An antibody Fv against a MucBP domain

An exposed proline, set in a strand close to a leucine and an isoleucine, marks the centre of this site on a MucBP domain-containing protein from Bacilli. All structures and outcomes described here are computed predictions, and none has been checked by experiment.

Target sequence: PVTVKYQDSEGNQLAEPTVLSGKVGLPYASEAKEIPGWYVVETPDNASGIFSEEAQEVVYVYERSDAAPVTVKYQDSEG

Starting Fv: VH: QVQLVQSGAEVKKPGASVKVSCKASGYTSPAYNINWVRQAPGQGLEWMGWILTDNGKTDYAQKVQGRVTMTADTSTSTAYMDLRSLRSDDTAVYYCARVKPGGSAGQFDVWGQGTTVTVSS VL: DIVMTQTPLSLSVTPGQPASISCKSSQSLLDDDGINFLYWYLQKPGQPPQLLIYEASNRASGVPDRFSGSGSGTDFTLKISRVEAEDVGIYYCMQGVDSPATFGQGTKVEIK

Structure prediction before any mutation:
């Protein structure tokens, strides 16, 4: 099997891993997950490849996004 | 939305070659696994092979082994299928299809519109 | 090569009635981790194929729940609980467990 992991630069899990299954010799292809507040900084060299006898890991590394501009409205006692 | 857009129809003579393109667009990640499937007029579907676009690995159906080359250009998000030494029984609509990322090997979730290749004297 | 055999090859259905298509493979499509590498495609007139069912029983995104797949190993079935006019076309099963990938010969479904 191929286990796809989604981590920050310190190795902390950001989303549940995805397990890809297939017969040895068949191709696999992974995909980064869209994780709110984070963006992919490292796409692994083995993002696609061939299933093998041994378990394989595919690791996408993320960093926190810059916060989107937030418009803050202060409501007074009338509102 | 991911789209696969193929090159236009081709008319060829026996012995010639054809190169069909398949451009991916609207994607958030590369279309890594592209399969090619053809369909002769009035006939069923016939798998030709796959390419892993990020590393160039391929597997070809034995029937076309030696006559087909599948390539990819990651800078343009385009896969190619080059079929040489054409014969009249290569007349078909040629489809590219991607395997859904994270899906299993036969999960072709996006297909190109098809490219008609006609081989006639 | 794994041979995929569909029955029937042609099916004429009164609208609103069920339809059932059988697909049999010459070898087991069940992988060591319990997944059946069996896929169903619909090719509507003039269109490329579209994925309906993956891994024998899972509906692809956007596929209506009147389509269901079942079976394991070598015997698989696609059912349409109530055939609608938009369901007309040729249905193909395909195996993805071994190279080369192979398709059944197709089942033409039409409305009578």
């Amino acid at each position: 099997p191929v286990t796809v992991k989604y981590q920050d630069s310190e190795g902390n899990q950001l989303a549940e891993p995805t397990v890809l299954s297939g017969k040895v010799g068949l191709p696999y292809a992974s995909e980064a997950k869209e994780i709110p507040g984070w963006y992919v900084v490292e796409t692994p060299d083995n993002a696609s490849g061939i299933f093998s006898e041994e378990a394989q890991e595919v690791v996408y590394v993320y960093e926190r996004s810059d916060a989107a501009p937030v418009t803050v409205k202060y409501q007074d006692s009338e509102g | 939305q991911v789209q696969l857009v193929q090159s236009g129809a081709e008319v060829k003579k026996p012995g010639a070659s054809v190169k069909v393109s398949c451009k991916a667009s609207g994607y958030t990640s590369p279309a890594y696994n592209i399969n090619w499937v053809r369909q002769a007029p009035g006939q069923g579907l016939e798998w030709m092979g796959w390419i892993l676009t990020d590393n160039g690995k391929t597997d070809y159906a034995q029937k076309v082994q030696g006559r087909v080359t599948m390539t990819a250009d990651t800078s343009t998000s385009t896969a190619y299928m080059d079929l040489r030494s054409l014969r009249s029984d290569d007349t078909a609509v040629y489809y590219c299809a991607r395997v859904k990322p994270g899906g299993s090997a036969g999960q072709f979730d996006v297909w190109g519109q098809g490219t008609t290749v006609t081989v006639s004297s | 090569d794994i041979v995929m055999t569909q029955t029937p090859l042609s099916l004429s259905v009164t609208p609103g009635q069920p339809a059932s298509i059988s697909c049999k493979s010459s070898q087991s499509l069940l992988d060591d981790d319990g997944i059946n590498f069996l896929y169903w495609y619909l090719q509507k007139p003039g269109q490329p194929p579209q994925l309906l069912i993956y891994e024998a029983s899972n509906r692809a995104s956007g596929v209506p729940d009147r389509f269901s797949g079942s079976g394991s190993g070598t015997d698989f079935t696609l059912k349409i609980s109530r055939v609608e006019a938009e369901d007309v076309g040729i249905y193909y099963c395909m195996q993805g467990v071994d190279s080369p990938a192979t398709f059944g010969q197709g089942t033409k479904v039409e409305i009578k």

Numbering is sequential along each chain. Binder residues carry the prefix VH or VL, and residues without one belong to the target.

In the starting design, VH W50 and VH L52 cover that proline, P27, while VH G102 forms a backbone-to-backbone hydrogen bond with A29. The VL loops meet the stretch from S21 to K23. Each round alters the parent sequence, meaning the best design so far, and is judged against it.

Round 1 tests VH L52F in CDR-H2, and the modelled interaction gets much weaker. The leucine lies against P27, S48 and G49, whereas the phenylalanine variant cannot be placed reliably on the target. The ring may be too bulky for this space, but there are no dependable contacts to confirm it.

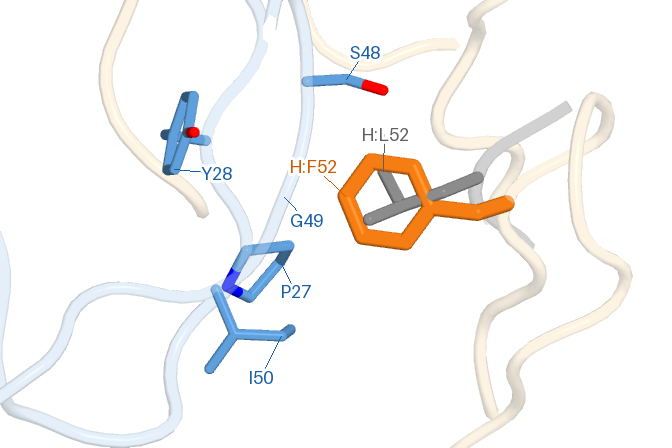
VH L52F near P27, S48 and G49, with the old side chain gray, the new one orange and target residues blue. Each close-up shows one of several predicted models, with close polar atoms joined by dashes; the discussion ignores those that don't recur across predictions.

Round 2 pairs VH T28K with VL D98E, leaving predicted binding about the same. The CDR-H1 lysine gains a salt bridge to E34, but the CDR-L3 glutamate loses the one that aspartate makes with K23. Nearby contacts also shift, and VH S29 loses its hydrogen bond to E31. Gains and losses may cancel, and neither substitution is kept.

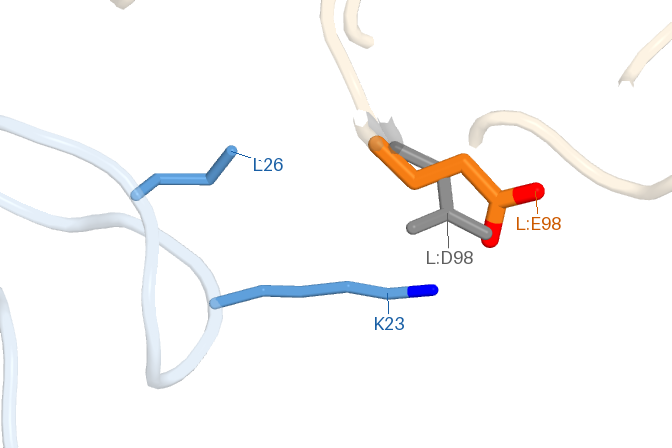
VL D98E beside K23 and L26.

In round 3, VH N33L and VL V97Y together give a predicted gain. In CDR-H1, asparagine only grazes P27 and A29, while leucine settles against P27 and Y28. VH L52 also picks up I50, although VH Y32 loses A47. The CDR-L3 tyrosine, like the valine before it, hardly reaches K23 and L26. Better nonpolar cover around P27 is a plausible cause, but the substitutions are not tested separately. Both enter the parent sequence.

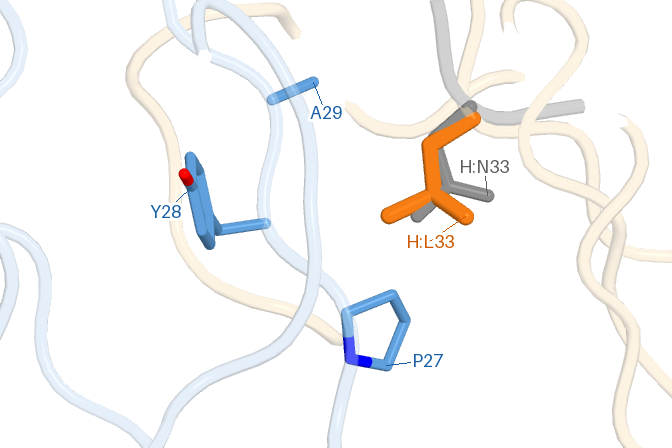
VH N33L with P27, Y28 and A29.

Round 4 combines VH L33F with VH G102I, and the modelled interaction weakens. Phenylalanine keeps P27 but gives up Y28, and VH L52 loses I50. In CDR-H3, isoleucine retains the backbone bond to A29 and adds contact with T18, L20 and S30. Added contact therefore need not mean a better design, though either substitution could be responsible here. Both are dropped.

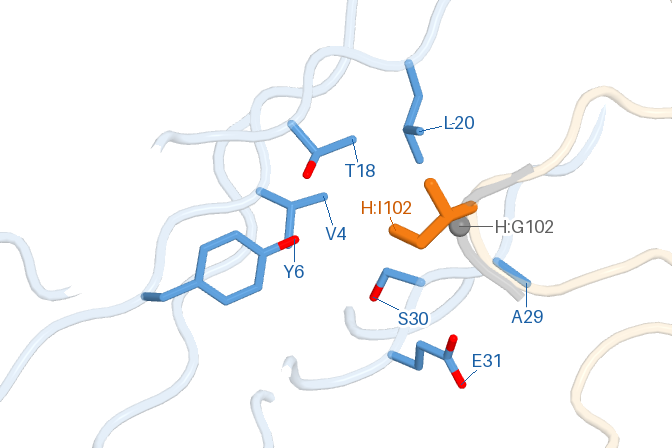
VH G102I among T18, L20, A29 and S30.

VH G103L and VL D31H, in round 5, make no appreciable difference to the prediction. The CDR-L1 histidine rests on G22, which aspartate only brushes, and VL Y97 gains contact with K23. The CDR-H3 leucine scarcely reaches L20. The parent sequence stands.

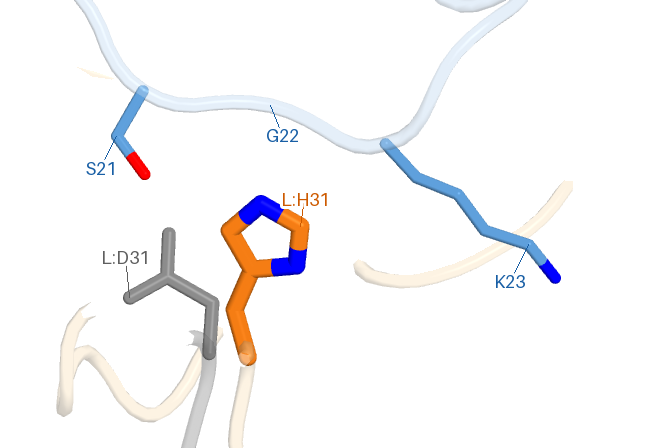
VL D31H next to S21, G22 and K23.

Round 6 introduces VH L52Q, at a predicted loss. Glutamine keeps contact with P27 and G49 and adds hydrogen bonds to the backbone of Y28 and G49, but it no longer meets I50. The new bonds probably do not repay the cost of removing a polar amide from water. Together with round 1, this suggests a position suited to a nonpolar side chain of moderate size, and leucine stays.

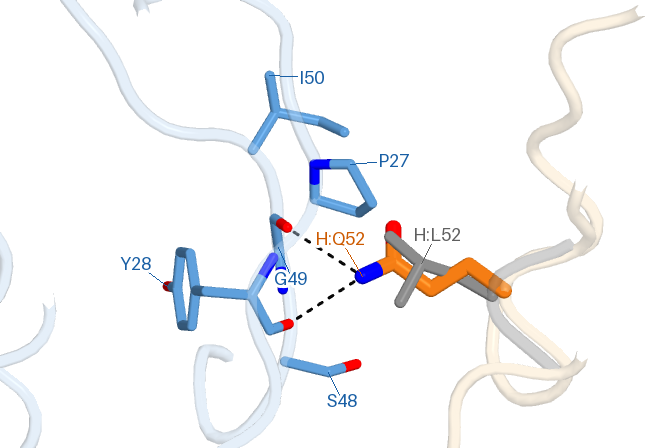
VH L52Q with P27, Y28, G49 and I50.

With VH A105P in round 7, the modelled interaction gets stronger. The CDR-H3 alanine has only a glancing contact with P27, whereas proline sits against L26. Its ring offers a nonpolar surface to that leucine and may also steady the loop by restricting the backbone. The substitution is carried forward.

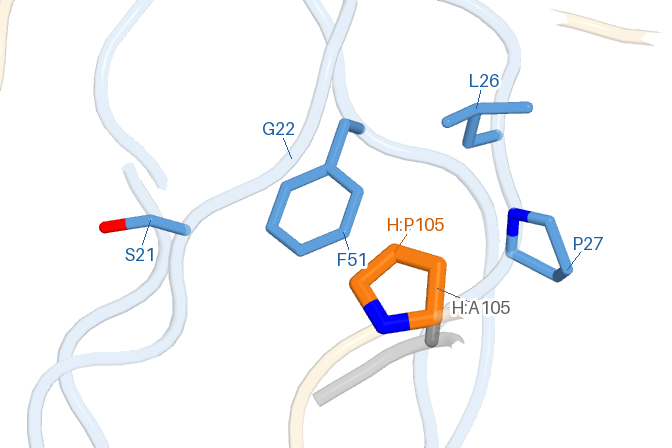
VH A105P near L26 and P27.

Round 8 tests VH G102N and yields a predicted gain. Asparagine preserves glycine's backbone bond to A29, lies against T18 and S30, and forms hydrogen bonds to Y6 and the backbone of E31. A small amide seems well matched to this partly polar surface, offering bonds that the isoleucine side chain of round 4 cannot make. It joins the parent sequence.

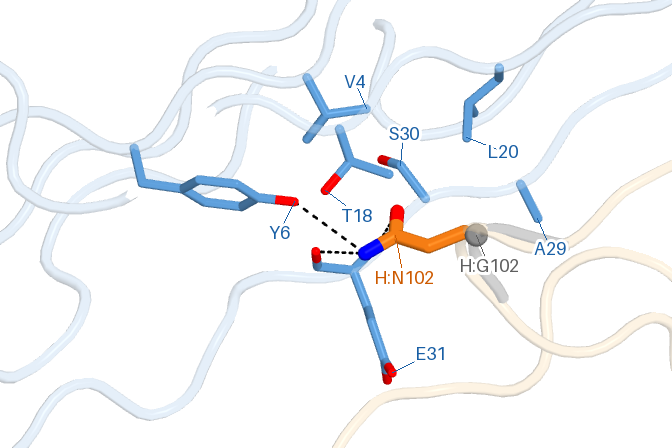
VH G102N among Y6, T18, A29, S30 and E31.

In round 9, VL I35L leaves the modelled interaction essentially unchanged. Either isomer at this CDR-L1 position only skims S21, so moving the branch point has little to act on. Isoleucine is retained.

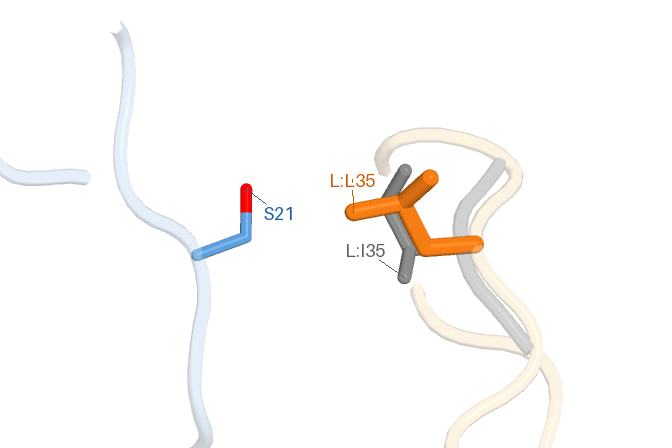
VL I35L beside S21.

VL F37Y, in round 10, brings neither a predicted gain nor a loss. The CDR-L1 phenylalanine rests against S21 and G22. Tyrosine stays against S21 and hydrogen bonds to the backbone of both residues. These bonds may simply replace ones made with water, and the substitution is not kept.

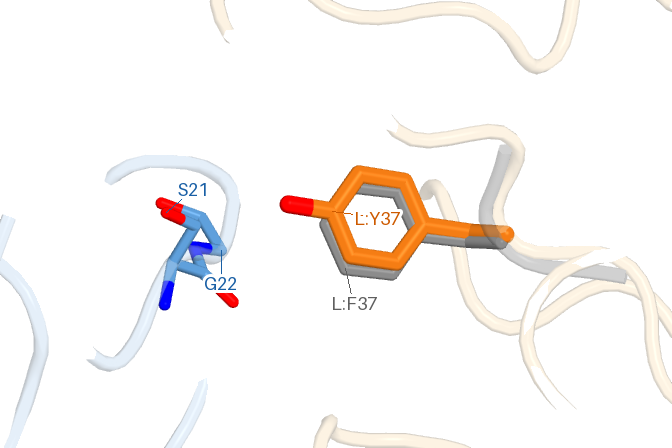
VL F37Y with S21 and G22.

Round 11 joins VH P101I to VL I35V, and the predicted loss is large. In CDR-H3, isoleucine touches S30 as well as proline's partner E31, and VH T28 and VH S29 gain contacts with E31. However, VH N102 loses its hydrogen bond to Y6, and VH L33 parts from Y28. The VL valine remains marginal to S21. Removing the proline may disturb the shape of CDR-H3, although the pairing prevents a firm assignment. Both substitutions are discarded.

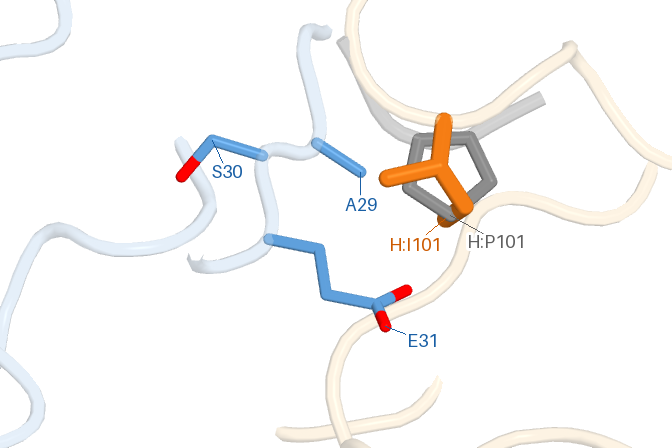
VH P101I near A29, S30 and E31.

Round 12 makes VH K57I, with little change in predicted binding. The CDR-H2 lysine lies along I50, while the shorter isoleucine hardly reaches it. That contact appears to matter little, and the parent sequence is unchanged.

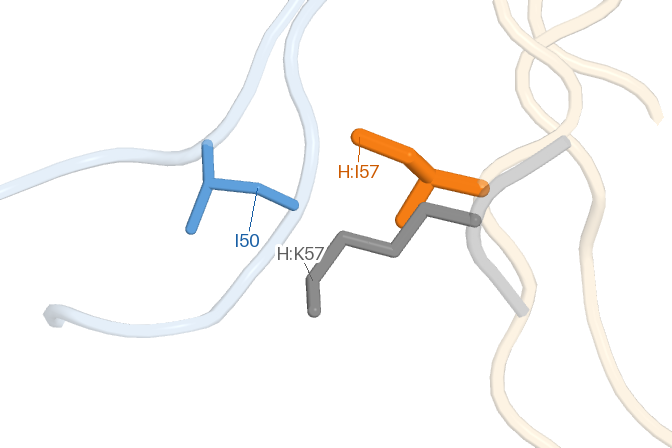
VH K57I beside I50.

After VH Y32Q in round 13, the modelled interaction is about as strong as before. The CDR-H1 tyrosine leans on S48, and glutamine finds no lasting partner on the target. The ring seems dispensable, but with no advantage to the substitution it stays.

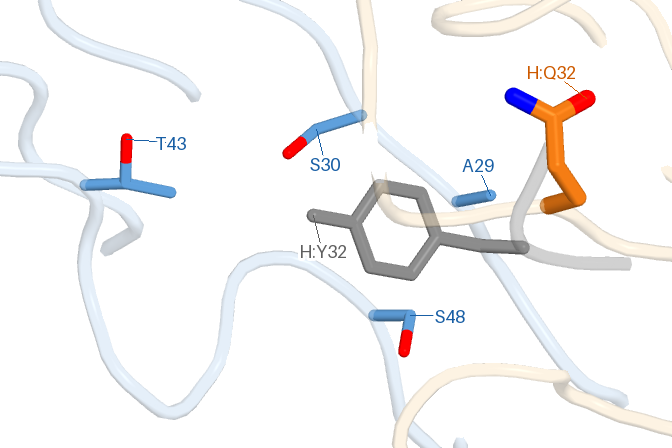
VH Y32Q with A29, S30 and S48.

Round 14 tries VL Y97R, and the prediction holds level. Both side chains remain at the fringe of K23 and L26. This tolerance hints that VH N33L matters more in round 3, without proving it. Tyrosine remains in the parent sequence.

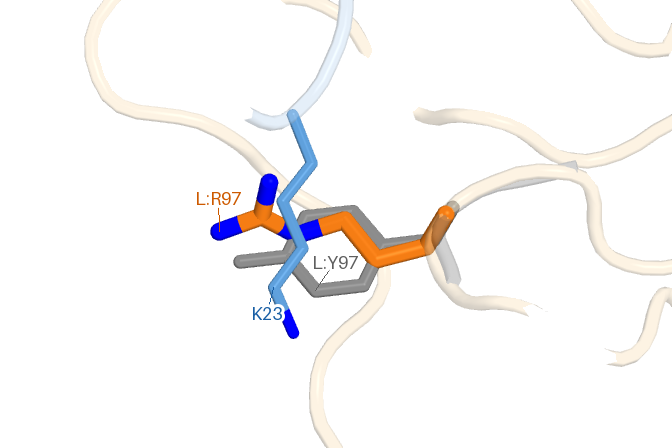
VL Y97R near K23.

Round 15 tests VH G103L alone, and the modelled interaction becomes far weaker. A faint contact with A29 gives way to a faint one with L20. VH P101 gains S30, and VH L33 loses Y28. These small shifts do not readily explain so large an effect. The same substitution is tolerated in round 5, alongside VL D31H and before VH P105 and VH N102 are present, so the altered loop may now depend on glycine's flexibility. Glycine is kept.

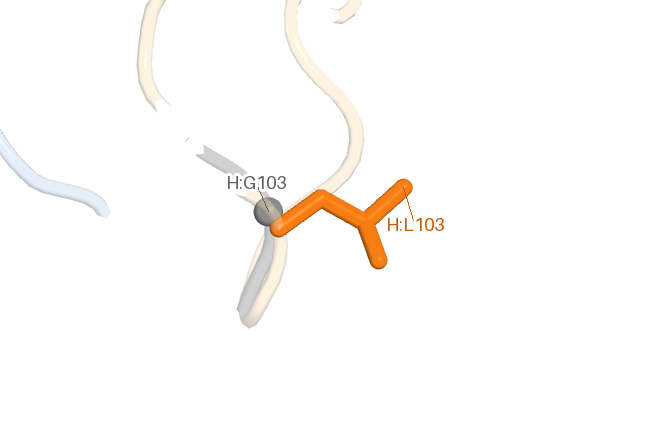
VH G103L, with no target residue close enough to be drawn.

In round 16, VL D98N is predicted to be roughly neutral. Asparagine stays against K23 but lacks the charge for aspartate's salt bridge. The bridge evidently adds little in the model, as is common for ion pairs exposed to water. The substitution is not adopted.

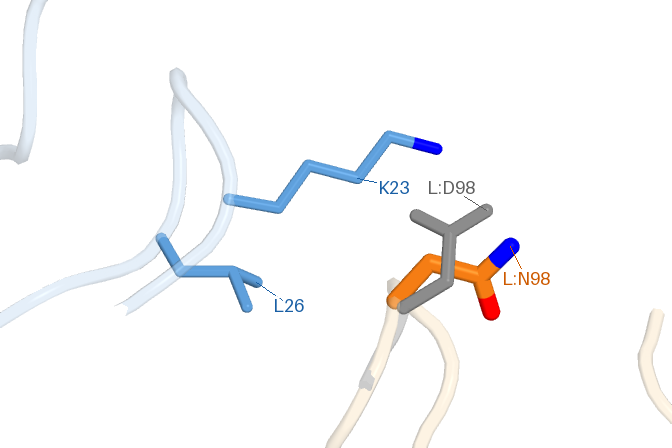
VL D98N beside K23 and L26.

Round 17 combines VH P105S with VL D33Y, for no clear predicted change. Serine gives up proline's contact with L26. The CDR-L1 tyrosine loses aspartate's hydrogen bond to S21 but lies against both S21 and P1. VL D31 now bonds to S21, while VL F37 loses S21 and G22. The new contacts may offset the lost ones, and neither substitution is carried forward.

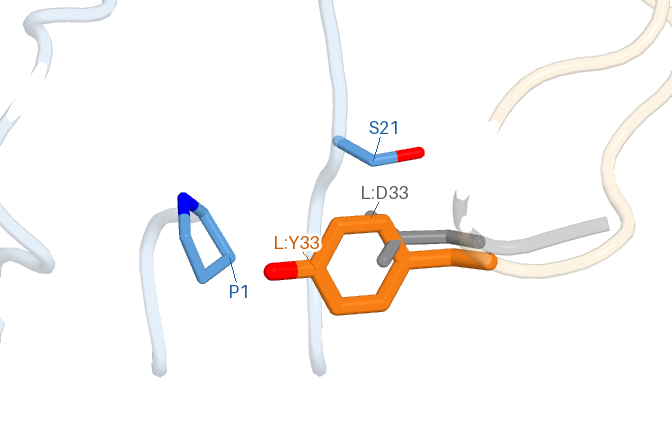
VL D33Y with P1 and S21.

The best design overall is the parent sequence established in round 8, which carries VH N33L, VH G102N, VH A105P and VL V97Y. Its modelled interaction is far stronger than that of the starting Fv, and its interface is predicted with confidence.

Final Fv: VH: QVQLVQSGAEVKKPGASVKVSCKASGYTSPAYLINWVRQAPGQGLEWMGWILTDNGKTDYAQKVQGRVTMTADTSTSTAYMDLRSLRSDDTAVYYCARVKPNGSPGQFDVWGQGTTVTVSS VL: DIVMTQTPLSLSVTPGQPASISCKSSQSLLDDDGINFLYWYLQKPGQPPQLLIYEASNRASGVPDRFSGSGSGTDFTLKISRVEAEDVGIYYCMQGYDSPATFGQGTKVEIK

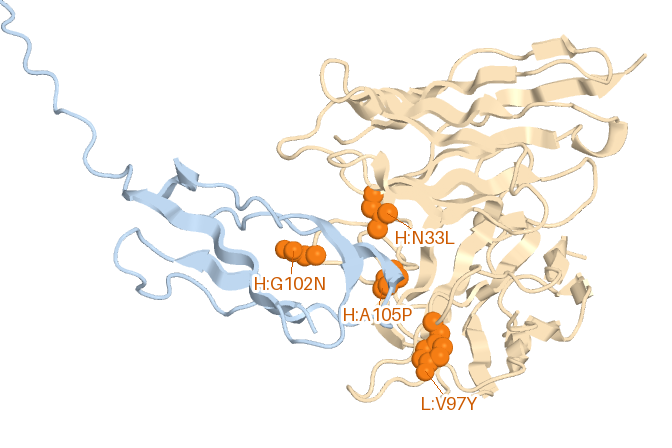
The whole final complex, with the target pale blue, the binder pale orange and side chains that differ from the start as orange spheres.

Against this target, the predictions favor close nonpolar cover of the strand from L26 to Y28. Leucines at VH 33 and VH 52 join VH W50, which is never varied, around P27, and proline at VH 105 meets L26. Beside this patch they favor asparagine at VH 102, which keeps the backbone pairing with A29 and hydrogen bonds to Y6 and E31. Its neighbours, VH P101 and VH G103, are best left in place, probably for the sake of loop shape.

The substitutions to avoid are an aromatic ring or a polar amide at VH 52 and a bulky side chain at VH 103 in the final loop. Phenylalanine at VH 33 and isoleucine at VH 101 or VH 102 are also suspect, though each is seen only in a pair. VH 32, VH 57 and the VL positions facing S21 to K23 are more tolerant, and extra hydrogen bonds or charge along that VL edge bring no clear predicted gain.